# A nanobody against an ABM domain protein

The target was an ABM domain-containing protein from a Pseudomonadales bacterium. The site considered here lay on a helical stretch and a neighbouring strand.

Target sequence: MYKVLVILKVANFDALKEFESKASELMSRYNGKIVKAFETVRNSNGTGEEVHLIEFQDENCFKNYRSDLWHTENKKLRDLAISETEIILNSREKTYP

The binder was a nanobody of 116 residues, with three variable loops, CDR1 to CDR3. Numbering ran sequentially along each chain and followed no antibody scheme.

Starting sequence: EVQLVESGGGLVQAGGSLRLFCAASGFTVSDYSIAWLRQAPGKRREWVALIYEDGDTRYADSVKDRFTISRDNAKNTVSLQMNSLKPEDTAIYFCARDEWFGPDLWGQGTQVTVSS

Here is the predicted structure of the unmutated complex.
Amino acid sequence: MYKVLVILKVANFDALKEFESKASELMSRYNGKIVKAFETVRNSNGTGEEVHLIEFQDENCFKNYRSDLWHTENKKLRDLAISETEIILNSREKTYP
Amino acid sequence: EVQLVESGGGLVQAGGSLRLFCAASGFTVSDYSIAWLRQAPGKRREWVALIYEDGDTRYADSVKDRFTISRDNAKNTVSLQMNSLKPEDTAIYFCARDEWFGPDLWGQGTQVTVSS
Repeated sequence: MYKVLVILKVANFDALKEFESKASELMSRYNGKIVKAFETVRNSNGTGEEVHLIEFQDENCFKNYRSDLWHTENKKLRDLAISETEIILNSREKTYP
Repeated sequence: EVQLVESGGGLVQAGGSLRLFCAASGFTVSDYSIAWLRQAPGKRREWVALIYEDGDTRYADSVKDRFTISRDNAKNTVSLQMNSLKPEDTAIYFCARDEWFGPDLWGQGTQVTVSS
């Protein structure tokens, strides 16, 4: 599995819910999914942060998802929902005793 | 100022070749995924070729084995070599910088016309 961490600065949580619903559907076409989603900050003005662990079958699947023109077509909704994105590629899960 | 400028378009006979160039200013091309897309009249924009930050490349099935995307880091450019051109390759060709999930910077486009 190819694991990617996505750190999102959230501009609008309602818009994020709509966006991620659509993005999850596209991810599944490329053998990907959101494995975990953590709300890490929620500010009183409706902004915040989330951290997502997403997985794809392999790196090729992630690259194909990344390059889909759907992202261009949905950029307005994405920009309403998300103000910043940080991507950490090829993450590995660890366990501590 | 951050921009992309395409060049190299023109009129070419079917079966011919053409090389497009995408010059970047204000950023380093190897830090981003750079794509070529095209749009024919009355059609949706479609991707053609990509070069990822690590140098890996992808092509649309319709252009595979005929088109080659490459990057020149010293000149801060990306190019598209187009061989065995067909009339259906006629379009405005755009280069775009891809900031993860979608393009965030576009060039103005260069016209490619393939006559039969």

The site's helical part spanned target residues Glu59 to Arg78, and the strand supplied Thr85, Ile87 and Leu89. All structures and outcomes below were predictions from a structural model, plausible but never checked by experiment. Each variant was made from, and compared with, the best design so far, called the incumbent.

## The CDR2 and CDR3 loops

The first variant changed Asp56 to Gly in CDR2 and Phe101 to Tyr in CDR3. The model could not place the starting nanobody reliably, so neither old residue had known partners. Predicted binding after these replacements was reduced. The variant's placement was also uncertain, leaving no contacts to explain the result.

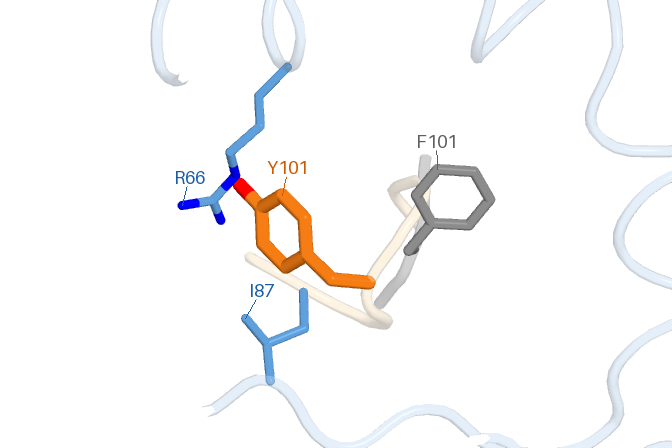
Phe101 to Tyr near target Arg66 and Ile87, with the old binder laid onto the new pose, the old side chain gray, the new one orange and target residues blue. Throughout, dashed lines are the polar contacts of just the one model drawn; a bond that most other predictions lack is treated as absent in the text.

Next, Tyr52 to Trp in CDR2 was paired with Phe101 to Ile, again with no dependable contacts for the old residues. Introduced into this binder, the pair was a predicted setback. The position on the target remained unresolved, and the starting design stayed the incumbent.

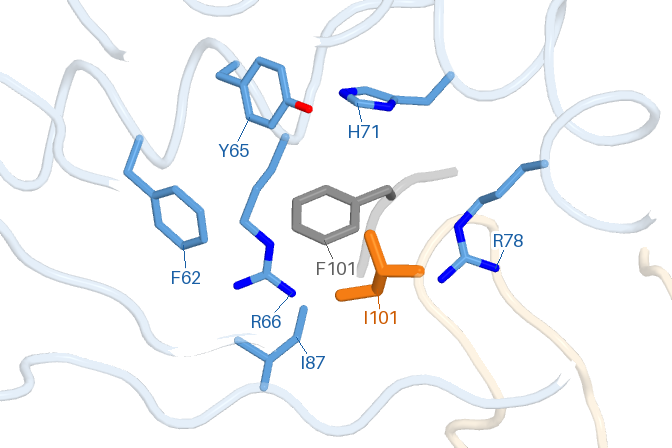
Phe101 to Ile, with target Phe62, Tyr65, Arg66, His71, Arg78 and Ile87.

Another variant made two CDR3 replacements, Asp98 to Ser and Pro103 to Met, neither old residue having an assignable partner. Per the model, they probably boosted affinity greatly, and both were carried forward. The nanobody now took up a defined position. Met103 rested against target Thr72 and hydrogen-bonded to it through the backbone, while Ser98 made no lasting target contact. Removing proline may have freed a backbone NH for that bond, though losing the aspartate's charge could also have mattered.

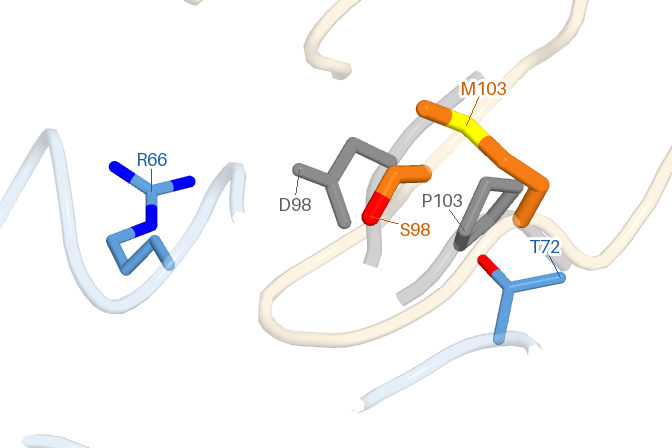
Pro103 to Met and Asp98 to Ser, with target Arg66 and Thr72.

## Around the target's Arg66 and Ser67

In the new incumbent, Arg58 of CDR2 hydrogen-bonded to target Asn64, and Phe101 nestled among target Phe62, Tyr65, Arg66, His71 and Ile87. Arg58 to Thr was combined with Phe101 to Trp. Computed binding fell sharply, and the model could no longer settle on a placement. Threonine may have been too short to reach Asn64, or tryptophan too bulky for the pocket.

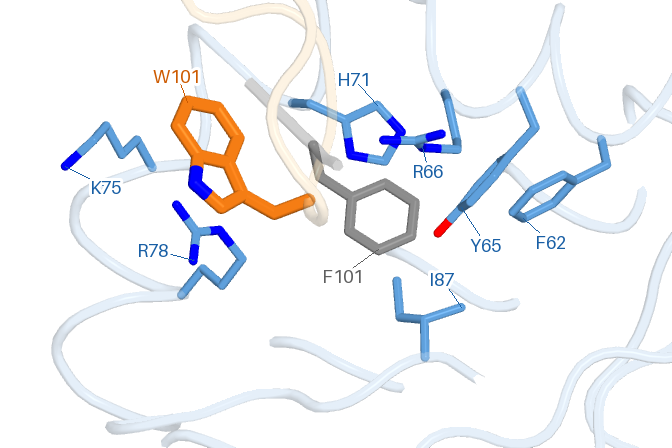
Phe101 to Trp, with target Phe62, Tyr65, Arg66, His71, Lys75, Arg78 and Ile87.

Leu50 to Val shortened a CDR2 side chain that only grazed target Ser67. This replacement was a large setback for predicted binding. Valine grazed Ser67 too, so the contacts did not explain the loss. The smaller side chain may have left the interface less well filled.

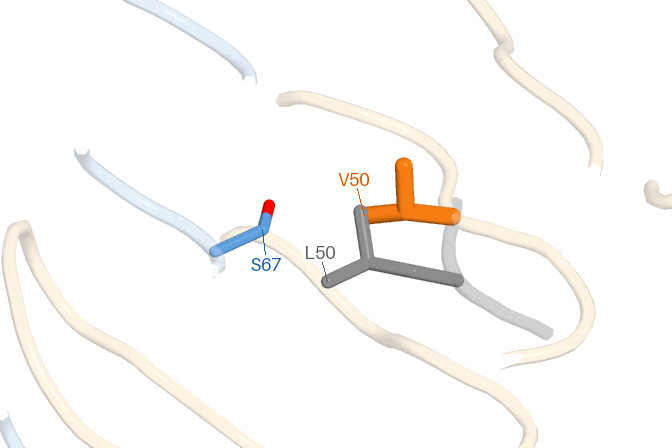
Leu50 to Val beside target Ser67.

Ser33 to Thr, at a CDR1 position that brushed target Arg66, came with Phe101 to Thr in the pocket. The model indicated that the pair probably lowered affinity greatly. No reliable arrangement of the complex emerged. A small polar threonine would cover little of the surface that the phenyl ring had buried, although the CDR1 replacement could have shared the blame.

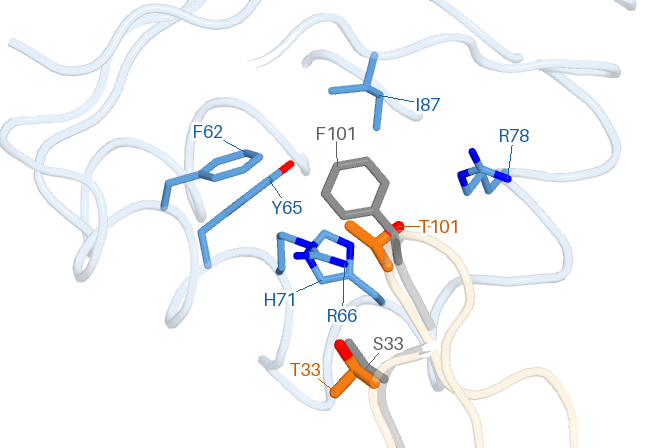
Phe101 to Thr and Ser33 to Thr, with target Phe62, Tyr65, Arg66, His71, Arg78 and Ile87.

Gly102 to Ile added a branched side chain where CDR3 had lightly touched target Arg66, His71 and Thr72. Binding after this replacement was predicted to be weaker. Ile102 leaned on target His71 and Lys75, while the binder's Tyr52 and Met103 gained contacts with target Arg66 and Leu69, respectively. However, the binder's Glu99 lost its backbone hydrogen bond to Arg66, and its Trp47 left Leu69. Glycine probably allowed a loop shape worth more than the added contacts.

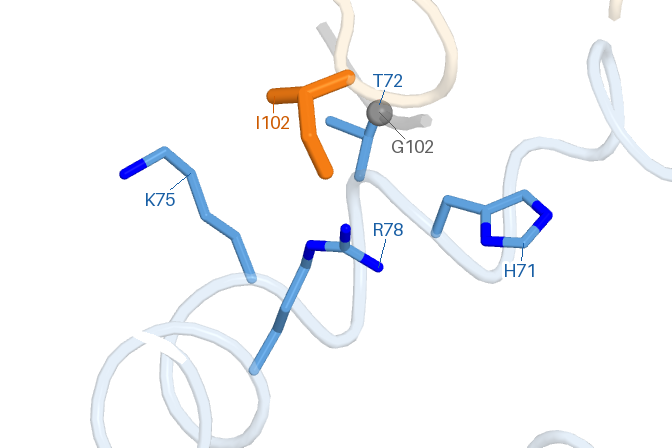
Gly102 to Ile, with target His71, Thr72, Lys75 and Arg78.

Ser33 to His and Asp56 to Asn altered the light contact with target Arg66 and a salt bridge with target Lys63, respectively. Together they were a major setback for modelled binding, and the nanobody's placement became uncertain. Asparagine kept aspartate's shape without the charge needed for a salt bridge, and histidine may have crowded Arg66. Either could have been responsible.

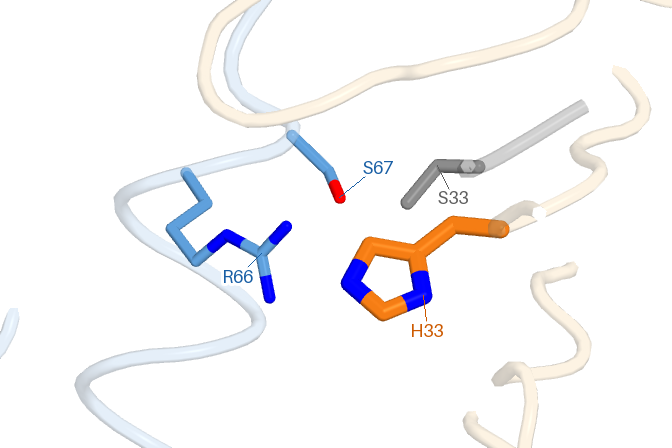
Ser33 to His, with target Arg66 and Ser67.

## The pocket and the target's Thr72

Phe101 to Trp was then paired with Met103 to Pro, changing both the ring in the pocket and the residue bonded to target Thr72. According to the model, affinity probably dropped steeply. The complex had no dependable geometry. Proline has no backbone NH to donate, which offered one explanation, but the larger ring was a second suspect.

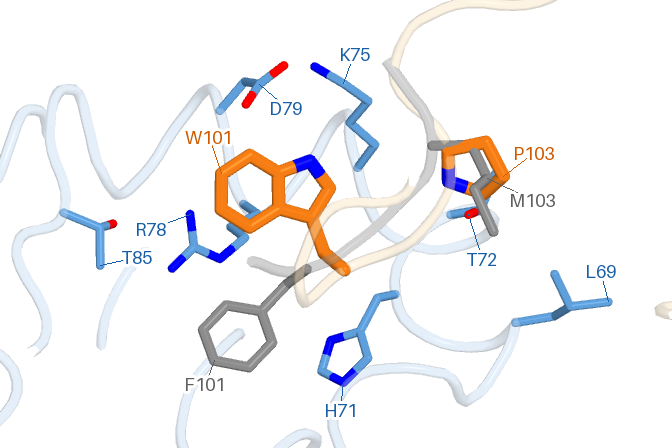
Phe101 to Trp and Met103 to Pro, with the variant laid onto the earlier design's pose near target His71, Thr72, Lys75 and Arg78.

Phe101 to His and Met103 to His put imidazole rings in the pocket and against target Thr72. Predicted binding was much reduced, and the model could not locate the binder with confidence. Histidine is flat like phenylalanine but more polar, and burying it without suitable hydrogen-bond partners may have been costly at either position.

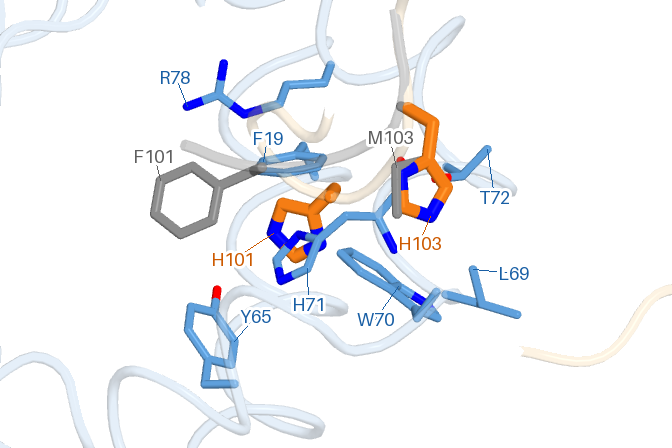
Phe101 to His and Met103 to His, with the variant laid onto the earlier design's pose near target Tyr65, Leu69, His71 and Thr72.

Tyr52 lay against target Lys63 and hydrogen-bonded to its backbone. Tyr52 to Gln was introduced with Phe101 to Trp in the pocket. The combination was a severe setback for computed binding. Gln52 still touched Lys63 but lacked the bond, and the binder's Trp47 lost target Leu69. Trp101 kept the pocket partners and added contact and a backbone hydrogen bond with target Arg78. Those gains did not rescue the variant, perhaps because position 52 needed a ring or the tryptophan shifted the binder.

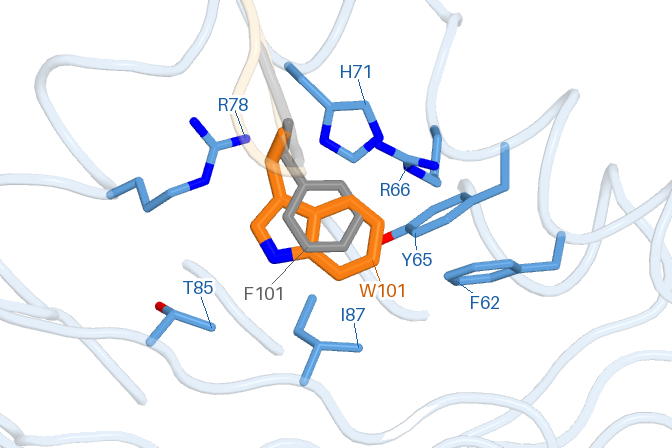
Phe101 to Trp, with target Phe62, Tyr65, Arg66, His71, Arg78, Thr85 and Ile87.

## CDR2 and CDR3 along the helical face

Leu50 to Tyr enlarged the side chain that had only skimmed target Ser67. Per the model, it probably raised affinity, and this variant became the incumbent. Tyr50 made firm contact with Ser67. Taken with the valine result, this suggested a gap that a longer, broader side chain could fill.

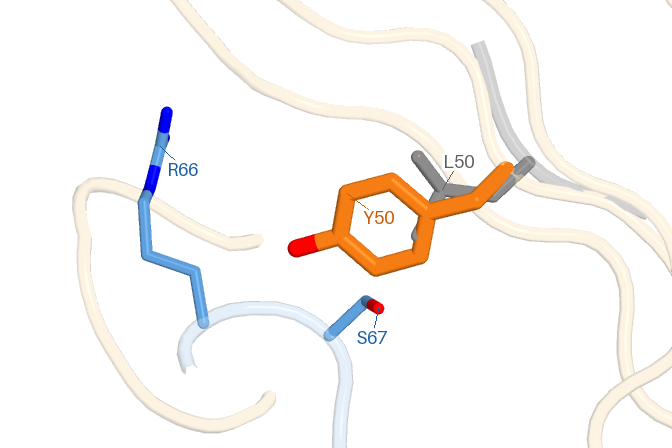
Leu50 to Tyr, with target Arg66 and Ser67.

Trp100 of CDR3 lay across target Arg66, Ile87 and Leu89, with a backbone hydrogen bond to Arg66. Trp100 to Met was combined with Phe101 to Gln in the adjoining pocket. Expected binding declined steeply, and no trustworthy placement remained. Two broad rings had given way to flexible chains, one of them polar, probably removing much of the hydrophobic contact.

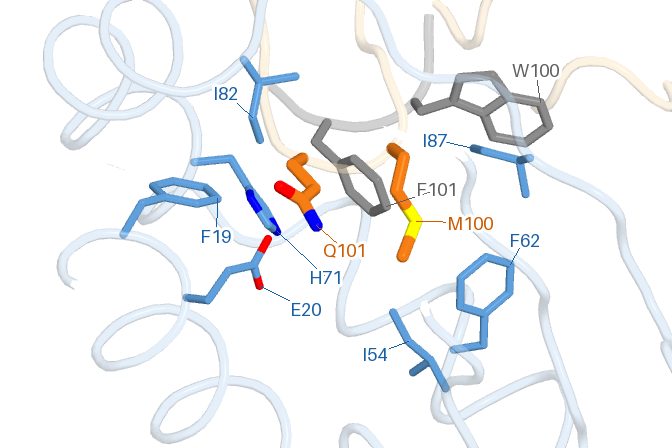
Phe101 to Gln and Trp100 to Met, with target residues including Phe19, Phe62, His71 and Ile87.

Arg58 now hydrogen-bonded to target Asn64 and Ser67 and also rested on Asn64. Arg58 to Ile was tried with Phe101 to Trp in the pocket. In this binder, the pair was a large predicted setback, leaving the complex poorly defined. Isoleucine's side chain could form neither hydrogen bond, but its effect could not be separated from the tryptophan's.

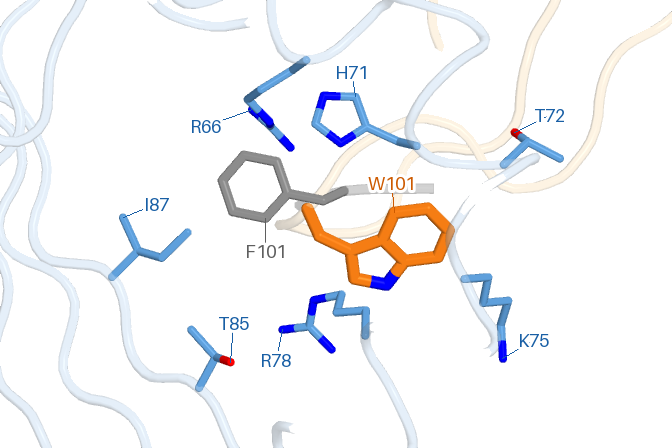
Phe101 to Trp, with target Arg66, His71, Thr72, Lys75, Arg78, Thr85 and Ile87.

Met103 to Pro was next made alone, at the residue that touched target Thr72 and bonded to it through the backbone. The model suggested that this lowered affinity greatly. Pro103 still sat against Thr72, but the hydrogen bond was gone. This isolated replacement supported the inference that position 103 needed a free backbone NH, or a backbone shape that proline prevented.

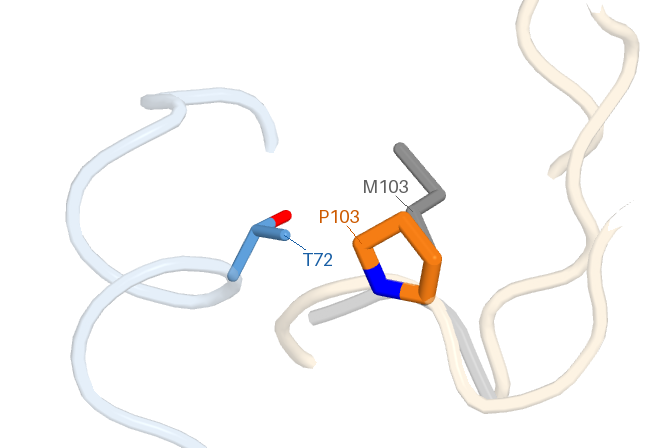
Met103 to Pro beside target Thr72.

Tyr52 to Phe removed the hydroxyl from a residue that lay on target Lys63 and hydrogen-bonded to its backbone and to target Ser67. It came with Met103 to Val at the Thr72 contact. Predicted binding improved, and both replacements entered the incumbent. Phe52 lost the hydrogen bonds but lay against both Lys63 and Arg66, whose long aliphatic stems can suit a ring. Val103 kept both interactions with Thr72.

Elsewhere, the binder's Trp106 reached Thr72, and its Leu37 left target Leu69. Its Arg58 gained a hydrogen bond to target Asn60 while losing the one to Ser67 and its close packing with Asn64. The interface seemed to have reseated slightly, and neither replacement could be credited alone.

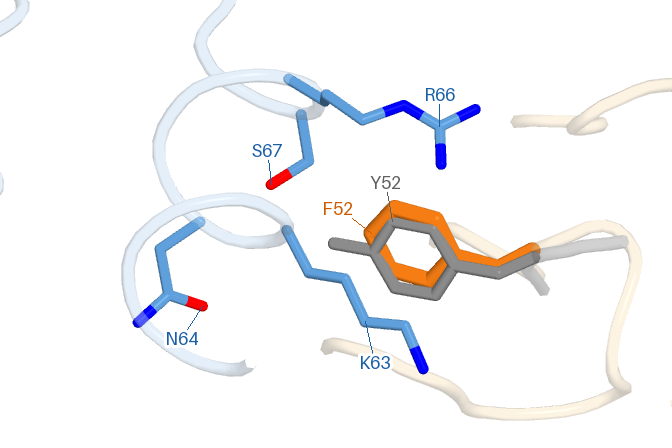
Tyr52 to Phe, with target Lys63, Asn64, Arg66 and Ser67.

## The pocket rim and the polar edge

Glu99 to Asp shortened a CDR3 residue whose backbone bonded to target Arg66, and Phe101 to Met replaced the ring in the pocket. The pair was a heavy setback for modelled binding. Asp99 merely brushed target Arg78, Met101 traded the old pocket partners for target Phe19 and Arg78, and the binder's Trp100 also lost its backbone bond to Arg66. The loop had apparently slipped from its seat.

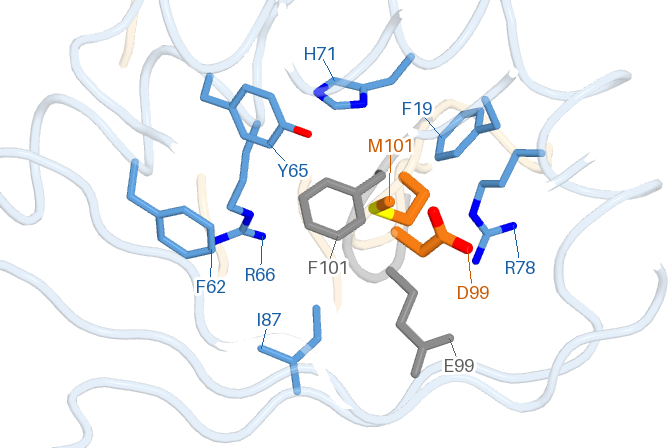
Phe101 to Met and Glu99 to Asp, with target residues including Phe19, Phe62, Arg66 and Arg78.

Phe101 to Leu and Val103 to Leu altered the pocket residue and the contact with target Thr72. Per the model, they probably weakened affinity. Leu101 kept target Tyr65, Arg66 and His71 and gained a backbone bond to Arg78, but no longer reached Phe62 or Ile87. Leu103 retained its backbone bond without packing against Thr72. The binder's Glu99 lost its bond to Arg66, and its Trp106 lost Thr72. Hydrophobicity alone seemed insufficient without a matching shape.

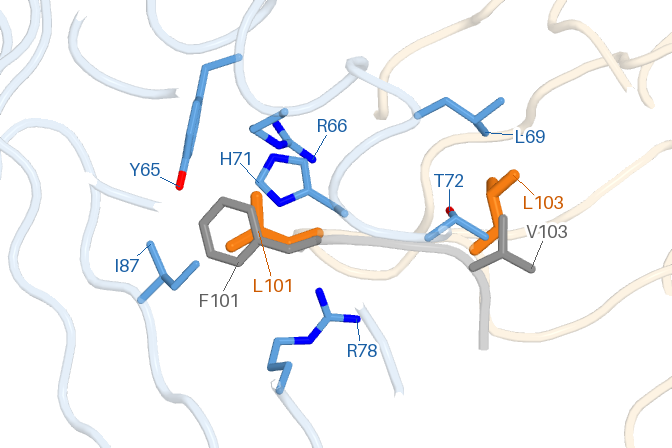
Phe101 to Leu and Val103 to Leu, with target Tyr65, Arg66, His71, Thr72, Arg78 and Ile87.

Arg58 to Phe replaced a residue that hydrogen-bonded to target Asn60 and Asn64 and lay along Lys63. Computed binding after this replacement was reduced. Phe58 found no stable partner on the target, and the binder's Trp106 lost contact with Thr72. This polar edge probably favored a long hydrogen-bond donor, consistent with the earlier variants carrying threonine or isoleucine here.

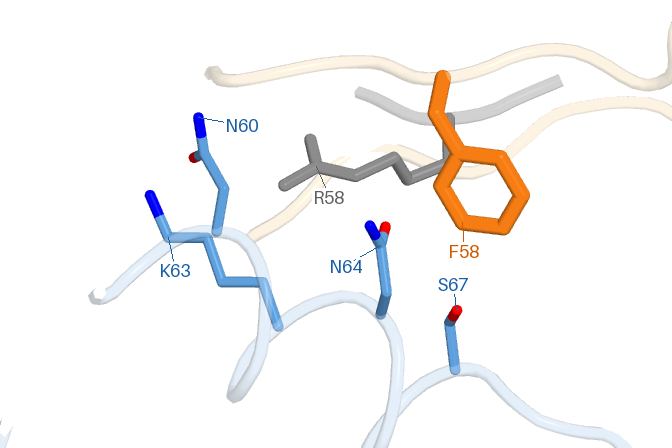
Arg58 to Phe, with target Asn60, Lys63, Asn64 and Ser67.

## The interface as a whole

The best design carried Leu50 to Tyr, Tyr52 to Phe, Asp98 to Ser and Pro103 to Val. Its predicted binding was far better than the start's, and the model placed its interface with confidence.

Best sequence: EVQLVESGGGLVQAGGSLRLFCAASGFTVSDYSIAWLRQAPGKRREWVAYIFEDGDTRYADSVKDRFTISRDNAKNTVSLQMNSLKPEDTAIYFCARSEWFGVDLWGQGTQVTVSS

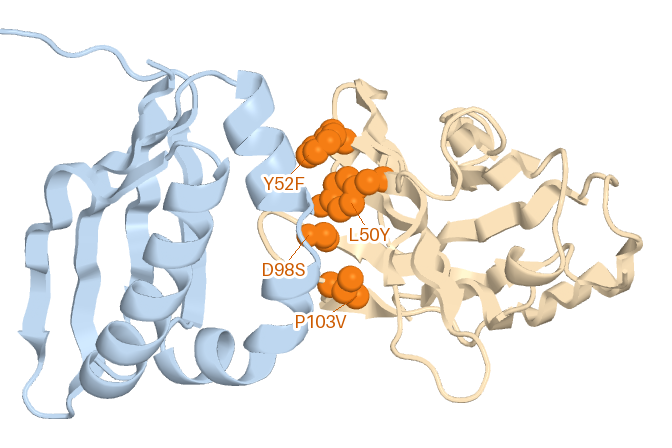
The whole final complex, with the target pale blue, the binder pale orange and side chains that differ from the start as orange spheres.

The predictions favored an aromatic centre in CDR3, with Trp100 across target Arg66, Ile87 and Leu89, and Phe101 among target Phe62, Tyr65, Arg66, His71 and Ile87. Every variant that replaced Phe101 fared worse, although each also carried a second replacement. The binder's backbone mattered too: residues 99 and 100 bonded to Arg66, glycine suited position 102, and valine or methionine at 103 could both touch and bond to target Thr72.

In CDR2, the predictions favored a large side chain such as Tyr50 against target Ser67, a ring at 52 over Lys63 and Arg66, and a long donor such as Arg58 for Asn60 and Asn64. Polar contacts completed the modelled interface. The binder's Asp54 and Asp56 formed salt bridges with Lys63, its Glu53 with Arg66 and its Arg44 with Glu73, while its Ser33 hydrogen-bonded to Arg66. Most of these were never tested individually, and Asp54 also lay near the like charge of target Glu59.

The clearest things to avoid, according to the predictions, were proline at binder position 103, a smaller side chain at 50, branched bulk at 102 and a nonpolar ring at 58. Extra contacts with the target did not make a design better when they came at the expense of those that seated CDR3.